# Mutating an antibody Fv against a Listeria DUF4176 protein

The target was the DUF4176 domain-containing protein from Listeria grayi.

Target sequence: MLTKDALPIGSIVYLKKSLKKIMITGRLIIDSEKEEQVVFDYSGCEYPKGVVDETILAFNQEDITDVRYRGYSDDDEEELIKRMMEWQEEELGLKQQEEASELEL

Starting Fv: VH: DVQLQESGPSLVKPSQTLSLTCSVTGDSPDTDFVSWIRKFPGNRLEYMGYVFLYTVKFYNPSLKSRISITRDTSKNQYYLDLNSVTTEDTATYYCANRTAEYWGQGTLVTVSA VL: DIVLTQSPATLSVTPGNSVSLSCRASQSVSNRLHWYQQKSHESPRLLIKYANELVSGIPSRFSGSGSGTDFTLSINSVETEDFGMYFCQQSNSFPKTFGGGTKLEIK

Folding the sequences together gives this model.
């Protein structure tokens, strides 16, 4: 689940079971192909390639092993994170999935 | 304070797509969350789904791949598309904010040949 | 899906008397149970949120109680504007679900 310390878009991380750098491209991503509503904390793409096809990597905070760079954050980002955290507390009734996966856009 | 208003056709033929618009006005953070709810003849209510921000969309499993809820920020409008309708989709359709403290007036959609 | 069973289906009451409406959930919804009123040709109106929190602008003759699976909406001294449909709704699990409703009518 996202906390007040959620990584901004543009953050660069390493994930479990991978040697590739991943750039965070979004937060709160839904696996649209599952009947159950599975929500991931982050979406990302391979750094430095960027978004090169219609797939994205979806993962949770627990999948991150190292943060290489923390992206830009201002008052707009902080307000957005507050609203996302509110949604998690009030609306999210999903069982958490801890597995990173590749999703179609 | 938030105001919501549904608009769209009142008559749709079977097998077509039902498309409705929810126009949202107000200066509250709640304008980034819109639900669609429908009321069938006989007073049964069904929560259809919602969109939060642009990317978080939750749909009732009973509607599976037939439903799409989207947002257009340039007009502060939300859209409901329901594909392949049948007469069982005849209902009054409402949009509402997250807490359902604010509802639109509702629009009756009849699905008939 | 969580099933909400409302009883009675219809409740006839003389204005001035008090009533209680029941909502029973098929599994625990904690306190995430809400009550709505809907009059003919109107949109639903939220009365009570989180089992017992009265919504701003709703008359104090309305109150809610319960937790888990058994919930009650009470109307003390029913007024003529109170007649209509009453629905419970849970937000503990997705999809959110509504009860079948109780019609409150004049005796």
């Amino acid at each position: 689940m996202l906390t007040k310390d959620a990584l901004p878009i543009g953050s660069i991380v390493y994930l479990k079971k991978s040697l590739k750098k991943i750039m965070i491209t979004g937060r709160l991503i839904i696996d649209s192909e599952k009947e159950e509503q599975v929500v991931f904390d982050y979406s990302g793409c391979e750094y430095p390639k960027g978004v090169v096809d219609e797939t994205i990597l979806a993962f949770n905070q627990e999948d991150i092993t190292d943060v290489r760079y923390r992206g830009y954050s201002d008052d707009d980002e902080e307000e957005l994170i507050k609203r996302m955290m509110e949604w998690q507390e009030e609306e999210l009734g999903l069982k958490q999935q801890e597995e990173a996966s590749e999703l179609e856009l | 304070d938030v105001q919501l208003q549904e608009s769209g056709p009142s008559l749709v033929k079977p097998s077509q797509t039902l498309s409705l618009t929810c126009s949202v006005t107000g200066d509250s953070p709640d304008t980034d969350f819109v639900s669609w709810i429908r009321k069938f003849p006989g007073n049964r209510l069904e929560y259809m789904g919602y969109v939060f921000l642009y990317t978080v969309k939750f749909y009732n499993p009973s509607l599976k791949s037939r439903i799409s809820i989207t947002r257009d920020t340039s007009k502060n409008q939300y859209y409901l598309d329901l594909n392949s309708v049948t007469t069982e989709d005849t209902a009054t359709y409402y949009c509402a904010n997250r807490t359902a403290e604010y509802w639109g007036q509702g629009t009756l959609v009849t699905v008939s040949a | 899906d969580i099933v909400l069973t409302q009883s009675p289906a219809t409740l006839s009451v003389t204005p001035g008397n008090s009533v209680s409406l029941s909502c029973r959930a098929s599994q625990s919804v904690s306190n995430r149970l809400h009550w709505y009123q809907q009059k003919s040709h109107e949109s639903p109106r939220l009365l009570i949120k989180y089992a017992n929190e009265l919504v701003s602008g709703i008359p104090s003759r309305f109150s809610g109680s319960g937790s888990g699976t058994d919930f009650t909406l009470s109307i003390n001294s029913v007024e003529t504007e109170d007649f209509g449909m009453y629905f419970c709704q849970q937000s503990n699990s997705f999809p959110k679900t509504f009860g079948g409703g109780t019609k409150l009518e004049i005796k």

All structures and changes in binding described here were predicted by computation, and none was measured.

## CDR-H3 and the acidic patch

The first mutant was H:R98Y + L:N92L (H: and L: mark the binder's heavy and light chains, target residues have no prefix, and each chain is numbered sequentially). H:R98 lay against E91 in a salt bridge, while L:N92 grazed G93. The pair left the Fv a far weaker predicted binder than its parent, the best design so far, which was kept. The new side chains could not be placed reliably. Losing the positive charge beside a glutamate was a plausible cause, though neither mutation was tested alone.

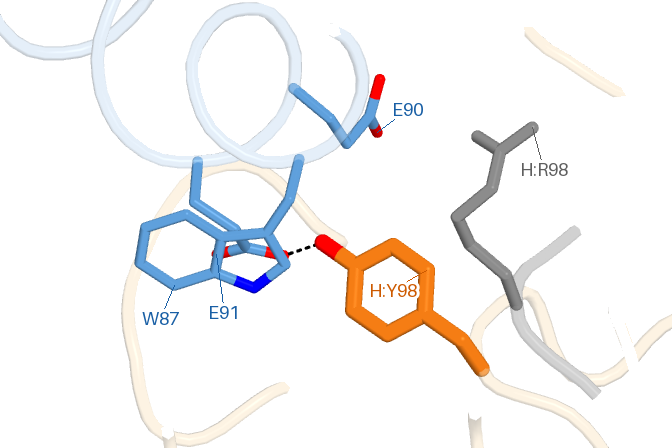
H:R98Y near W87, E90 and E91, with the old side chain gray, the new one orange and target residues blue. Each close-up shows one of several predicted models, with close polar atoms joined by dashes; a bond that most other predictions lack is treated as absent in the text.

## CDR-H2 and the surface around W87

H:F58L removed a ring that rested on I30, Q37, V39 and W87. It was predicted to be roughly neutral for binding and was not adopted. The leucine kept I30 and reached L94, while H:F33 lost its packing on W87 and E91, and H:R98 its packing on E91. The new nonpolar contact may have offset these losses.

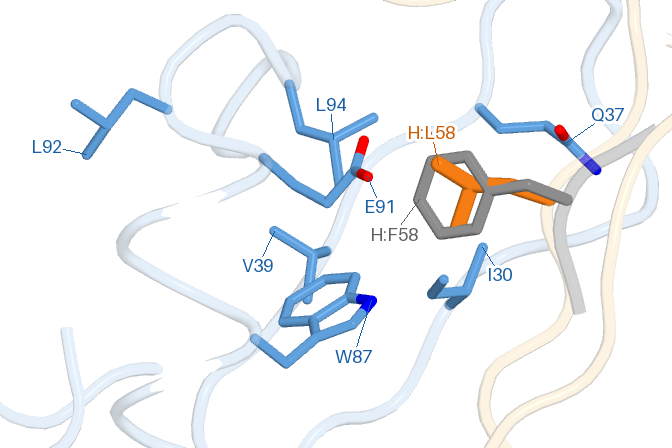
H:F58L among I30, Q37, V39, W87 and L94.

H:F52V + H:L53F changed two neighbours, the first lying against R83, M84 and W87, the second against L80 and M84. With these mutations, the modelled association seemed to deteriorate, and the parent stayed. The mutant's geometry was uncertain, but a ring at H:53 may have been unable to replace the one removed from H:52.

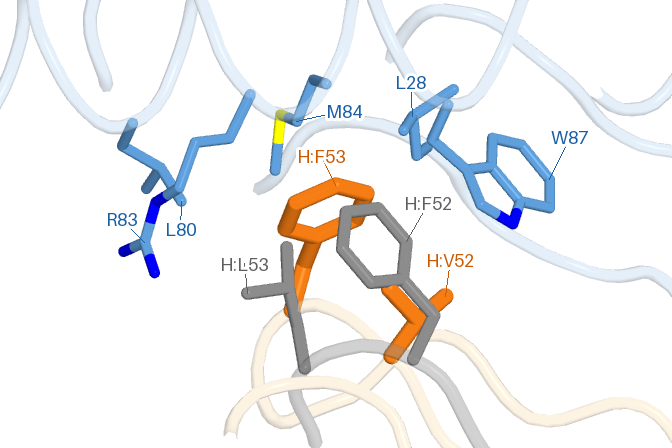
H:F52V + H:L53F beside L28, L80, R83, M84 and W87.

H:F33L + H:F58L replaced both the ring that covered W87 and E91 and the ring that met I30, Q37, V39 and W87. Introducing the two leucines increased predicted affinity, and this mutant became the parent. H:L33 only brushed W87, and H:L58 sat against I30, Q37 and L94. H:Y50 gained packing and a hydrogen bond with E91, and H:D32 settled against R83, although H:R98 no longer packed against E91 and the light chain lost hydrogen bonds to E90. Since H:F58L alone had been neutral, H:F33L appeared to matter, by itself or in combination, perhaps by making room for H:Y50 to meet E91.

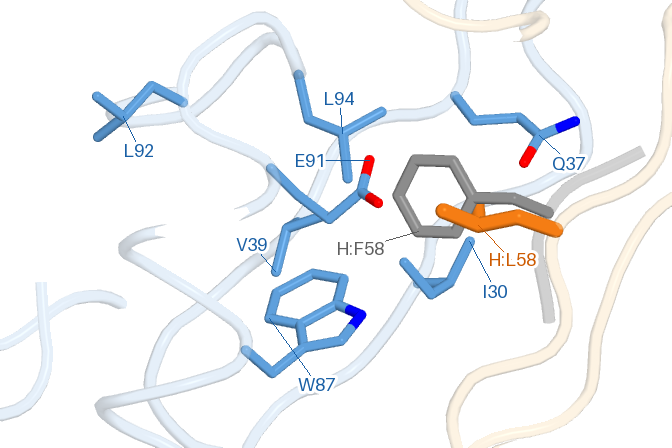
H:F58L in the double mutant, with I30, Q37, W87, E91 and L94.

H:L58I moved the branch point of the side chain touching I30, Q37 and L94. The computed verdict was binding about level with the parent, so leucine stayed. Isoleucine held I30 and L94 but not Q37. Elsewhere, H:K64 gained a hydrogen bond to the E35 backbone and H:D32 lost its packing on R83. This site seemed to accept several hydrophobic shapes.

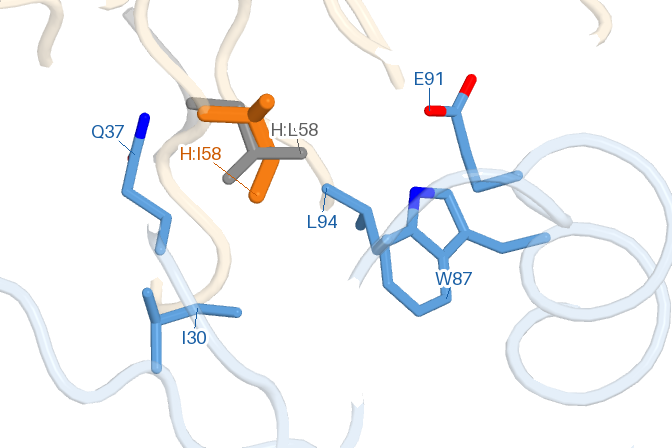
H:L58I beside I30, Q37 and L94.

H:P29R + H:F52R put arginines in place of a proline that skimmed E79 and R83 and the ring lying on R83, M84 and W87. Carrying both, the Fv was expected to bind far more weakly than the parent, and they were dropped. No dependable pose emerged. Either arginine might have been repelled by R83, and the one at H:52 would also have brought charge onto a largely nonpolar surface.

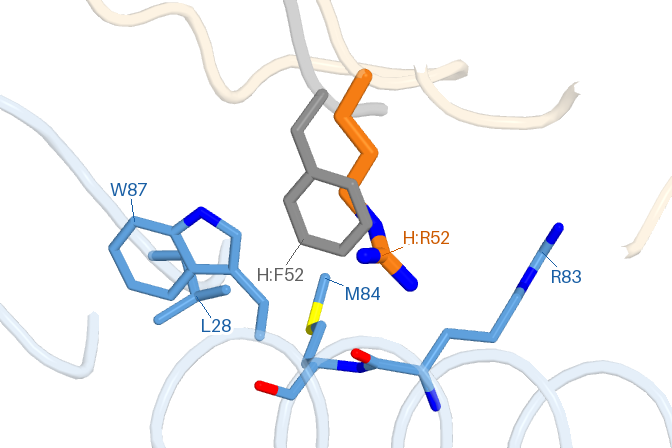
H:F52R laid onto the parent's pose, with L28, R83, M84 and W87.

H:L53F + H:V56M + H:L58R + H:R98K spanned much of the interface. H:L53 touched L80 and M84; H:V56 touched L28, I30 and W87; and H:L58 touched I30, Q37 and L94. In this parent, H:R98 paired with E86 and leaned on E90. The set left the Fv a much weaker binder in the prediction and was discarded. Without a reliable structure no single cause stood out, though crowding and a new charge beside I30 and L94 were both possible.

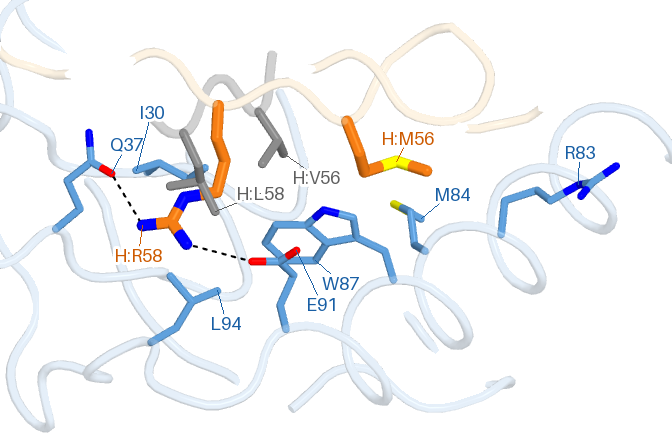
H:V56M + H:L58R near I30, Q37, W87 and L94.

H:Y50V replaced the tyrosine that both packed against and hydrogen-bonded to W87 and E91. It was predicted to be strongly detrimental to binding, so tyrosine stayed. The valine's contacts could not be assigned, but this short side chain has no hydroxyl and probably could supply neither the reach nor the hydrogen bonds.

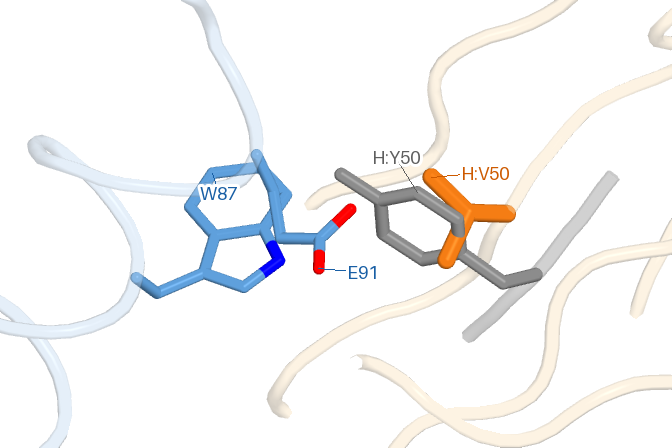
H:Y50V facing W87 and E91.

H:P29L + H:Y50V + H:Y59A + L:Y50F altered that same partner of W87 and E91, along with H:Y59, whose backbone bonded to Q37. H:P29 lightly touched E79 and R83, as L:Y50 did E90. With this set, the modelled association seemed to deteriorate sharply, and the parent was retained. No clear pose was found. H:Y50V could have explained the loss by itself, so little was learned about the other mutations.

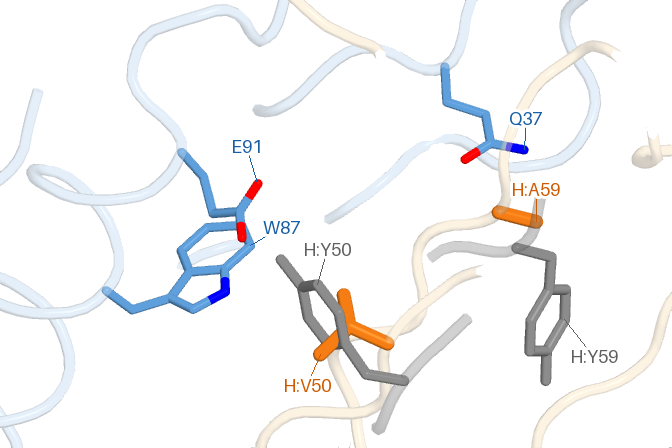
H:Y50V + H:Y59A with Q37, W87 and E91.

## The rim at R27, G93 and E79

H:T55Y enlarged a threonine that only just reached R27, L28 and I30. Introducing it increased the computed affinity, and the mutant became the parent. The tyrosine formed a hydrogen bond to the backbone of R27, suggesting that its length closed a gap threonine could not span.

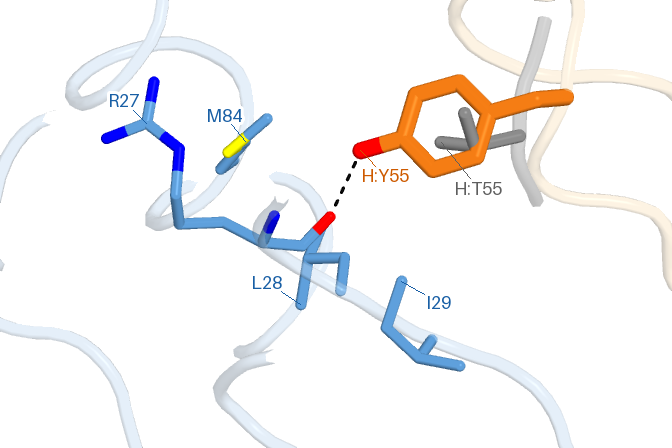
H:T55Y beside R27, L28, I29 and M84.

L:N92Y changed a residue in glancing contact with G93. The prediction called binding essentially unchanged, and the parent stayed. Tyrosine also merely grazed G93, which probably explained the indifference. Contacts at E90 were reshuffled: its salt bridge passed from H:R98 to L:R32, and L:Y50 gained a hydrogen bond to it.

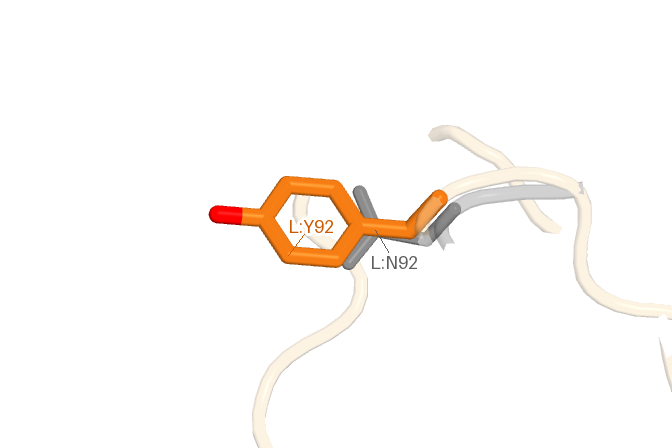
L:N92Y, with no target residue close enough to be drawn.

H:P29E + L:N92Y altered residues that brushed R83 and G93, respectively. Carrying the pair, the Fv was expected to bind much like the parent, which was kept. H:E29 lay against R83 but also near the negative E79, so attraction and repulsion may have cancelled. L:Y92 remained marginal, and E90 traded its salt bridge with H:R98 for a hydrogen bond with L:Y50.

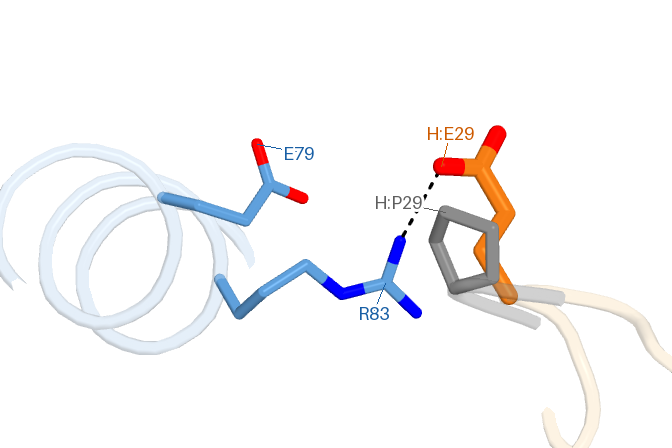
H:P29E near E79 and R83.

## The helical face from E79 to E90

H:Y50L + H:L53W + L:R32F + L:S91K involved both chains. H:Y50 engaged W87 and E91, H:L53 rested on L80 and M84, L:R32 hydrogen-bonded to the backbone of E89 and E90, and L:S91 skimmed E90. The combination left a far weaker predicted binder and was rejected. Its contacts were unresolved. Removing H:Y50 was a suspect, given the valine result, but the bulky tryptophan or the light-chain changes could also have contributed.

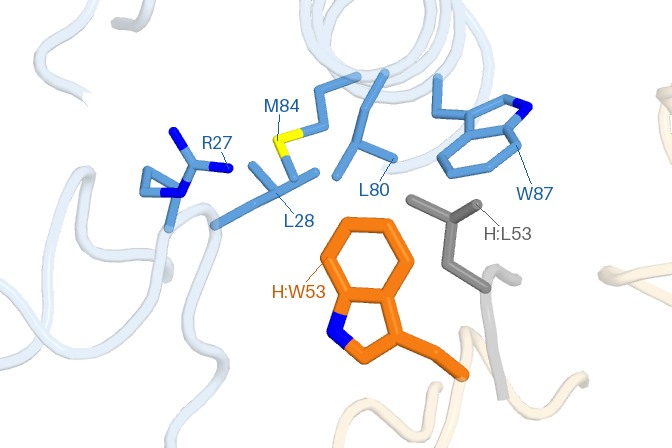
H:L53W among R27, L28, L80, M84 and W87.

H:F52A cut the side chain lying across R83, M84 and W87 down to a methyl group. It was predicted to be highly detrimental relative to the parent and was not kept. Although no trustworthy pose resulted, this single mutation suggested that the ring's broad packing was important, consistent with the losses in mutants carrying valine or arginine here.

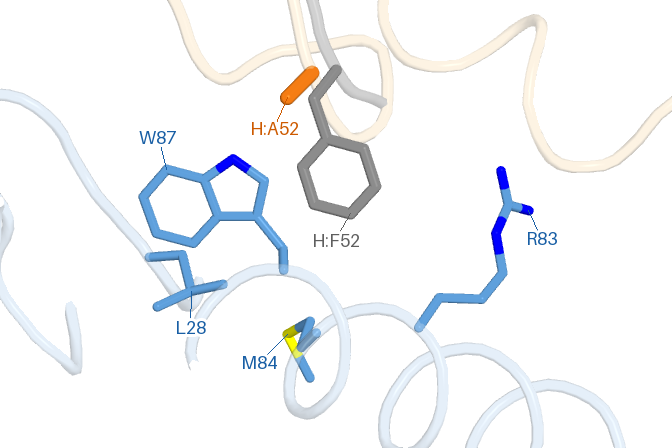
H:F52A facing L28, R83, M84 and W87.

H:P29E + H:Y54W + H:T99S + L:N92Y changed peripheral residues. H:P29 and L:N92 grazed R83 and G93, while H:Y54 and H:T99 had no lasting target contact. With these mutations, the modelled association seemed to improve, and all four entered the parent. H:W54 packed against L80, and H:S28 gained side-chain and backbone hydrogen bonds to R83. H:E29 sat near the like charges of E79 and E86, H:S99 made no steady contact, and L:Y92 still only brushed G93. Because H:P29E + L:N92Y had been neutral, the larger ring reaching L80 was a plausible explanation, but it was never separated from H:T99S or from combined effects.

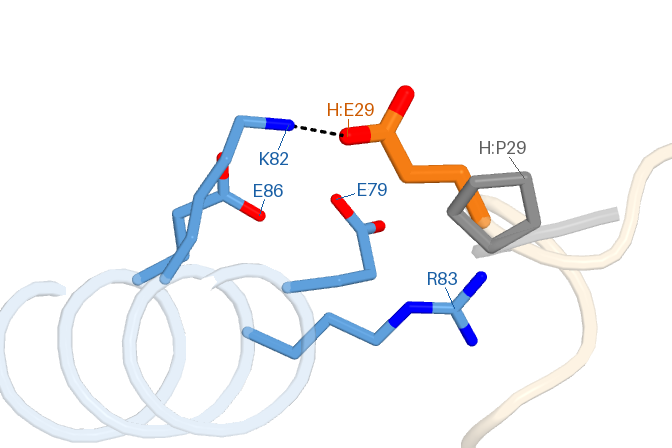
H:P29E near E79, K82, R83 and E86.

In H:L33T + H:Y50D + H:Y55F + H:L58F, the outgoing H:L33 lightly touched W87, and H:Y50 bonded to W87 and E91. H:Y55 bonded to the R27 backbone and rested on M84, while H:L58 met I30, Q37 and L94. Introducing the set greatly decreased predicted affinity, so the parent stood. The arrangement could not be modelled with confidence. Both tyrosine hydroxyls were gone, and aspartate at H:50 may have repelled E91.

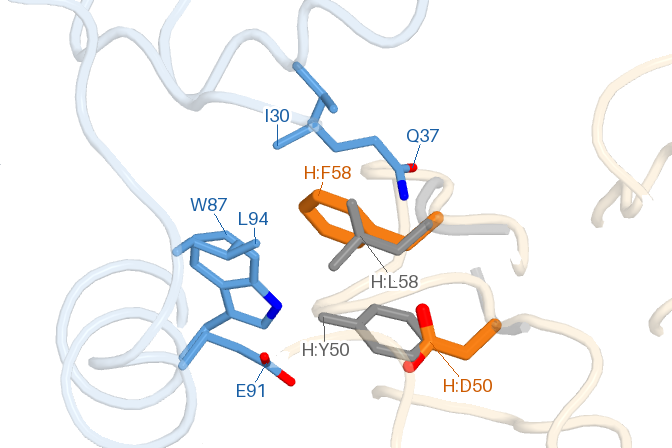
H:Y50D + H:L58F laid onto the parent's pose, with I30, Q37, W87, E91 and L94.

H:S28L + H:L53R + H:Y55W + H:R98M replaced, in order, the serine bonded to R83, the leucine on L80 and M84, the tyrosine at R27 and M84, and the arginine paired with E90. The computed verdict was binding far weaker than the parent's, and the mutant was set aside. H:L28 and H:M98 made no steady target contact. H:R53 touched L80 and formed a salt bridge with E79, but came close to the positive R83. H:D32 packed against R83 while nearing the negative E79. H:W55 bonded to the backbone of R27 and L28 and covered L28, L80 and M84. The lost polar contacts and new repulsions apparently outweighed these gains.

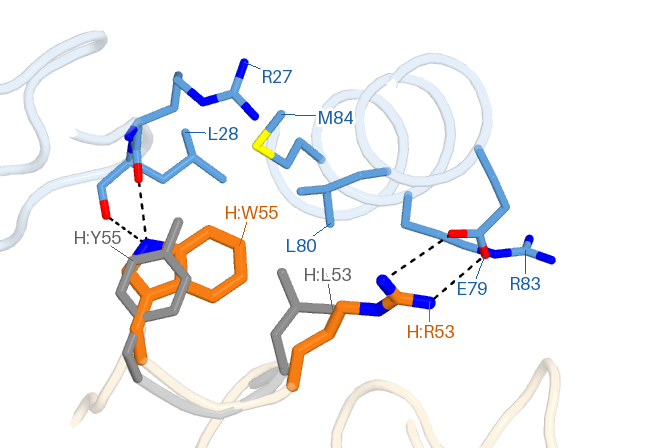
H:L53R + H:Y55W among R27, L28, E79, L80, R83 and M84.

## The interface as a whole

The best design carried H:P29E + H:F33L + H:Y54W + H:T55Y + H:F58L + H:T99S + L:N92Y. It was predicted to bind far better than the starting Fv, with moderate confidence in the modelled interface.

Final Fv: VH: DVQLQESGPSLVKPSQTLSLTCSVTGDSEDTDLVSWIRKFPGNRLEYMGYVFLWYVKLYNPSLKSRISITRDTSKNQYYLDLNSVTTEDTATYYCANRSAEYWGQGTLVTVSA VL: DIVLTQSPATLSVTPGNSVSLSCRASQSVSNRLHWYQQKSHESPRLLIKYANELVSGIPSRFSGSGSGTDFTLSINSVETEDFGMYFCQQSYSFPKTFGGGTKLEIK

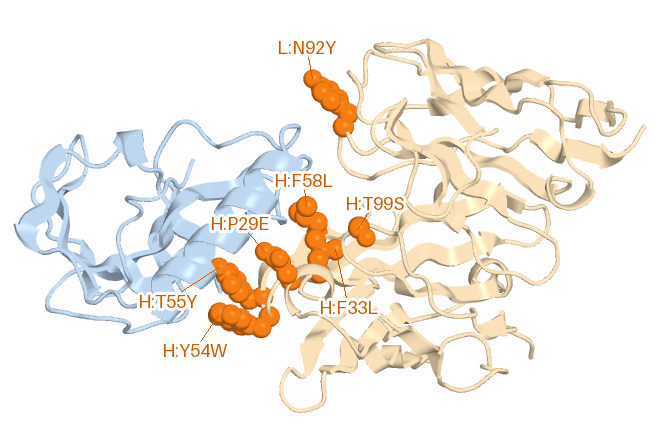
The final complex, with the target pale blue, the binder pale orange and side chains that differ from the start as orange spheres.

The predictions favored an interface carried by CDR-H2. The clearest preferences were tyrosine at H:50, bonding to W87 and E91, and phenylalanine at H:52, covering L28, R83, M84 and W87. Beside these sat moderate-sized hydrophobic residues at H:53 and H:56, while H:58 tolerated some variation among nonpolar side chains. Gains came with a tyrosine at H:55 long enough to reach the R27 backbone and, in combinations, with leucine at H:33 and tryptophan at H:54.

Around this core, the favored design kept H:S28 and H:D32 on R83, with the basic H:R98, L:R32 and L:K96 facing E89 to E91. Substitutions at H:29 and L:92 could be tolerated but showed no benefit of their own. The predictions argued against removing the rings at H:50 and H:52 and, from combined mutants only, against putting charge on the nonpolar patch or giving up the arginine at H:98.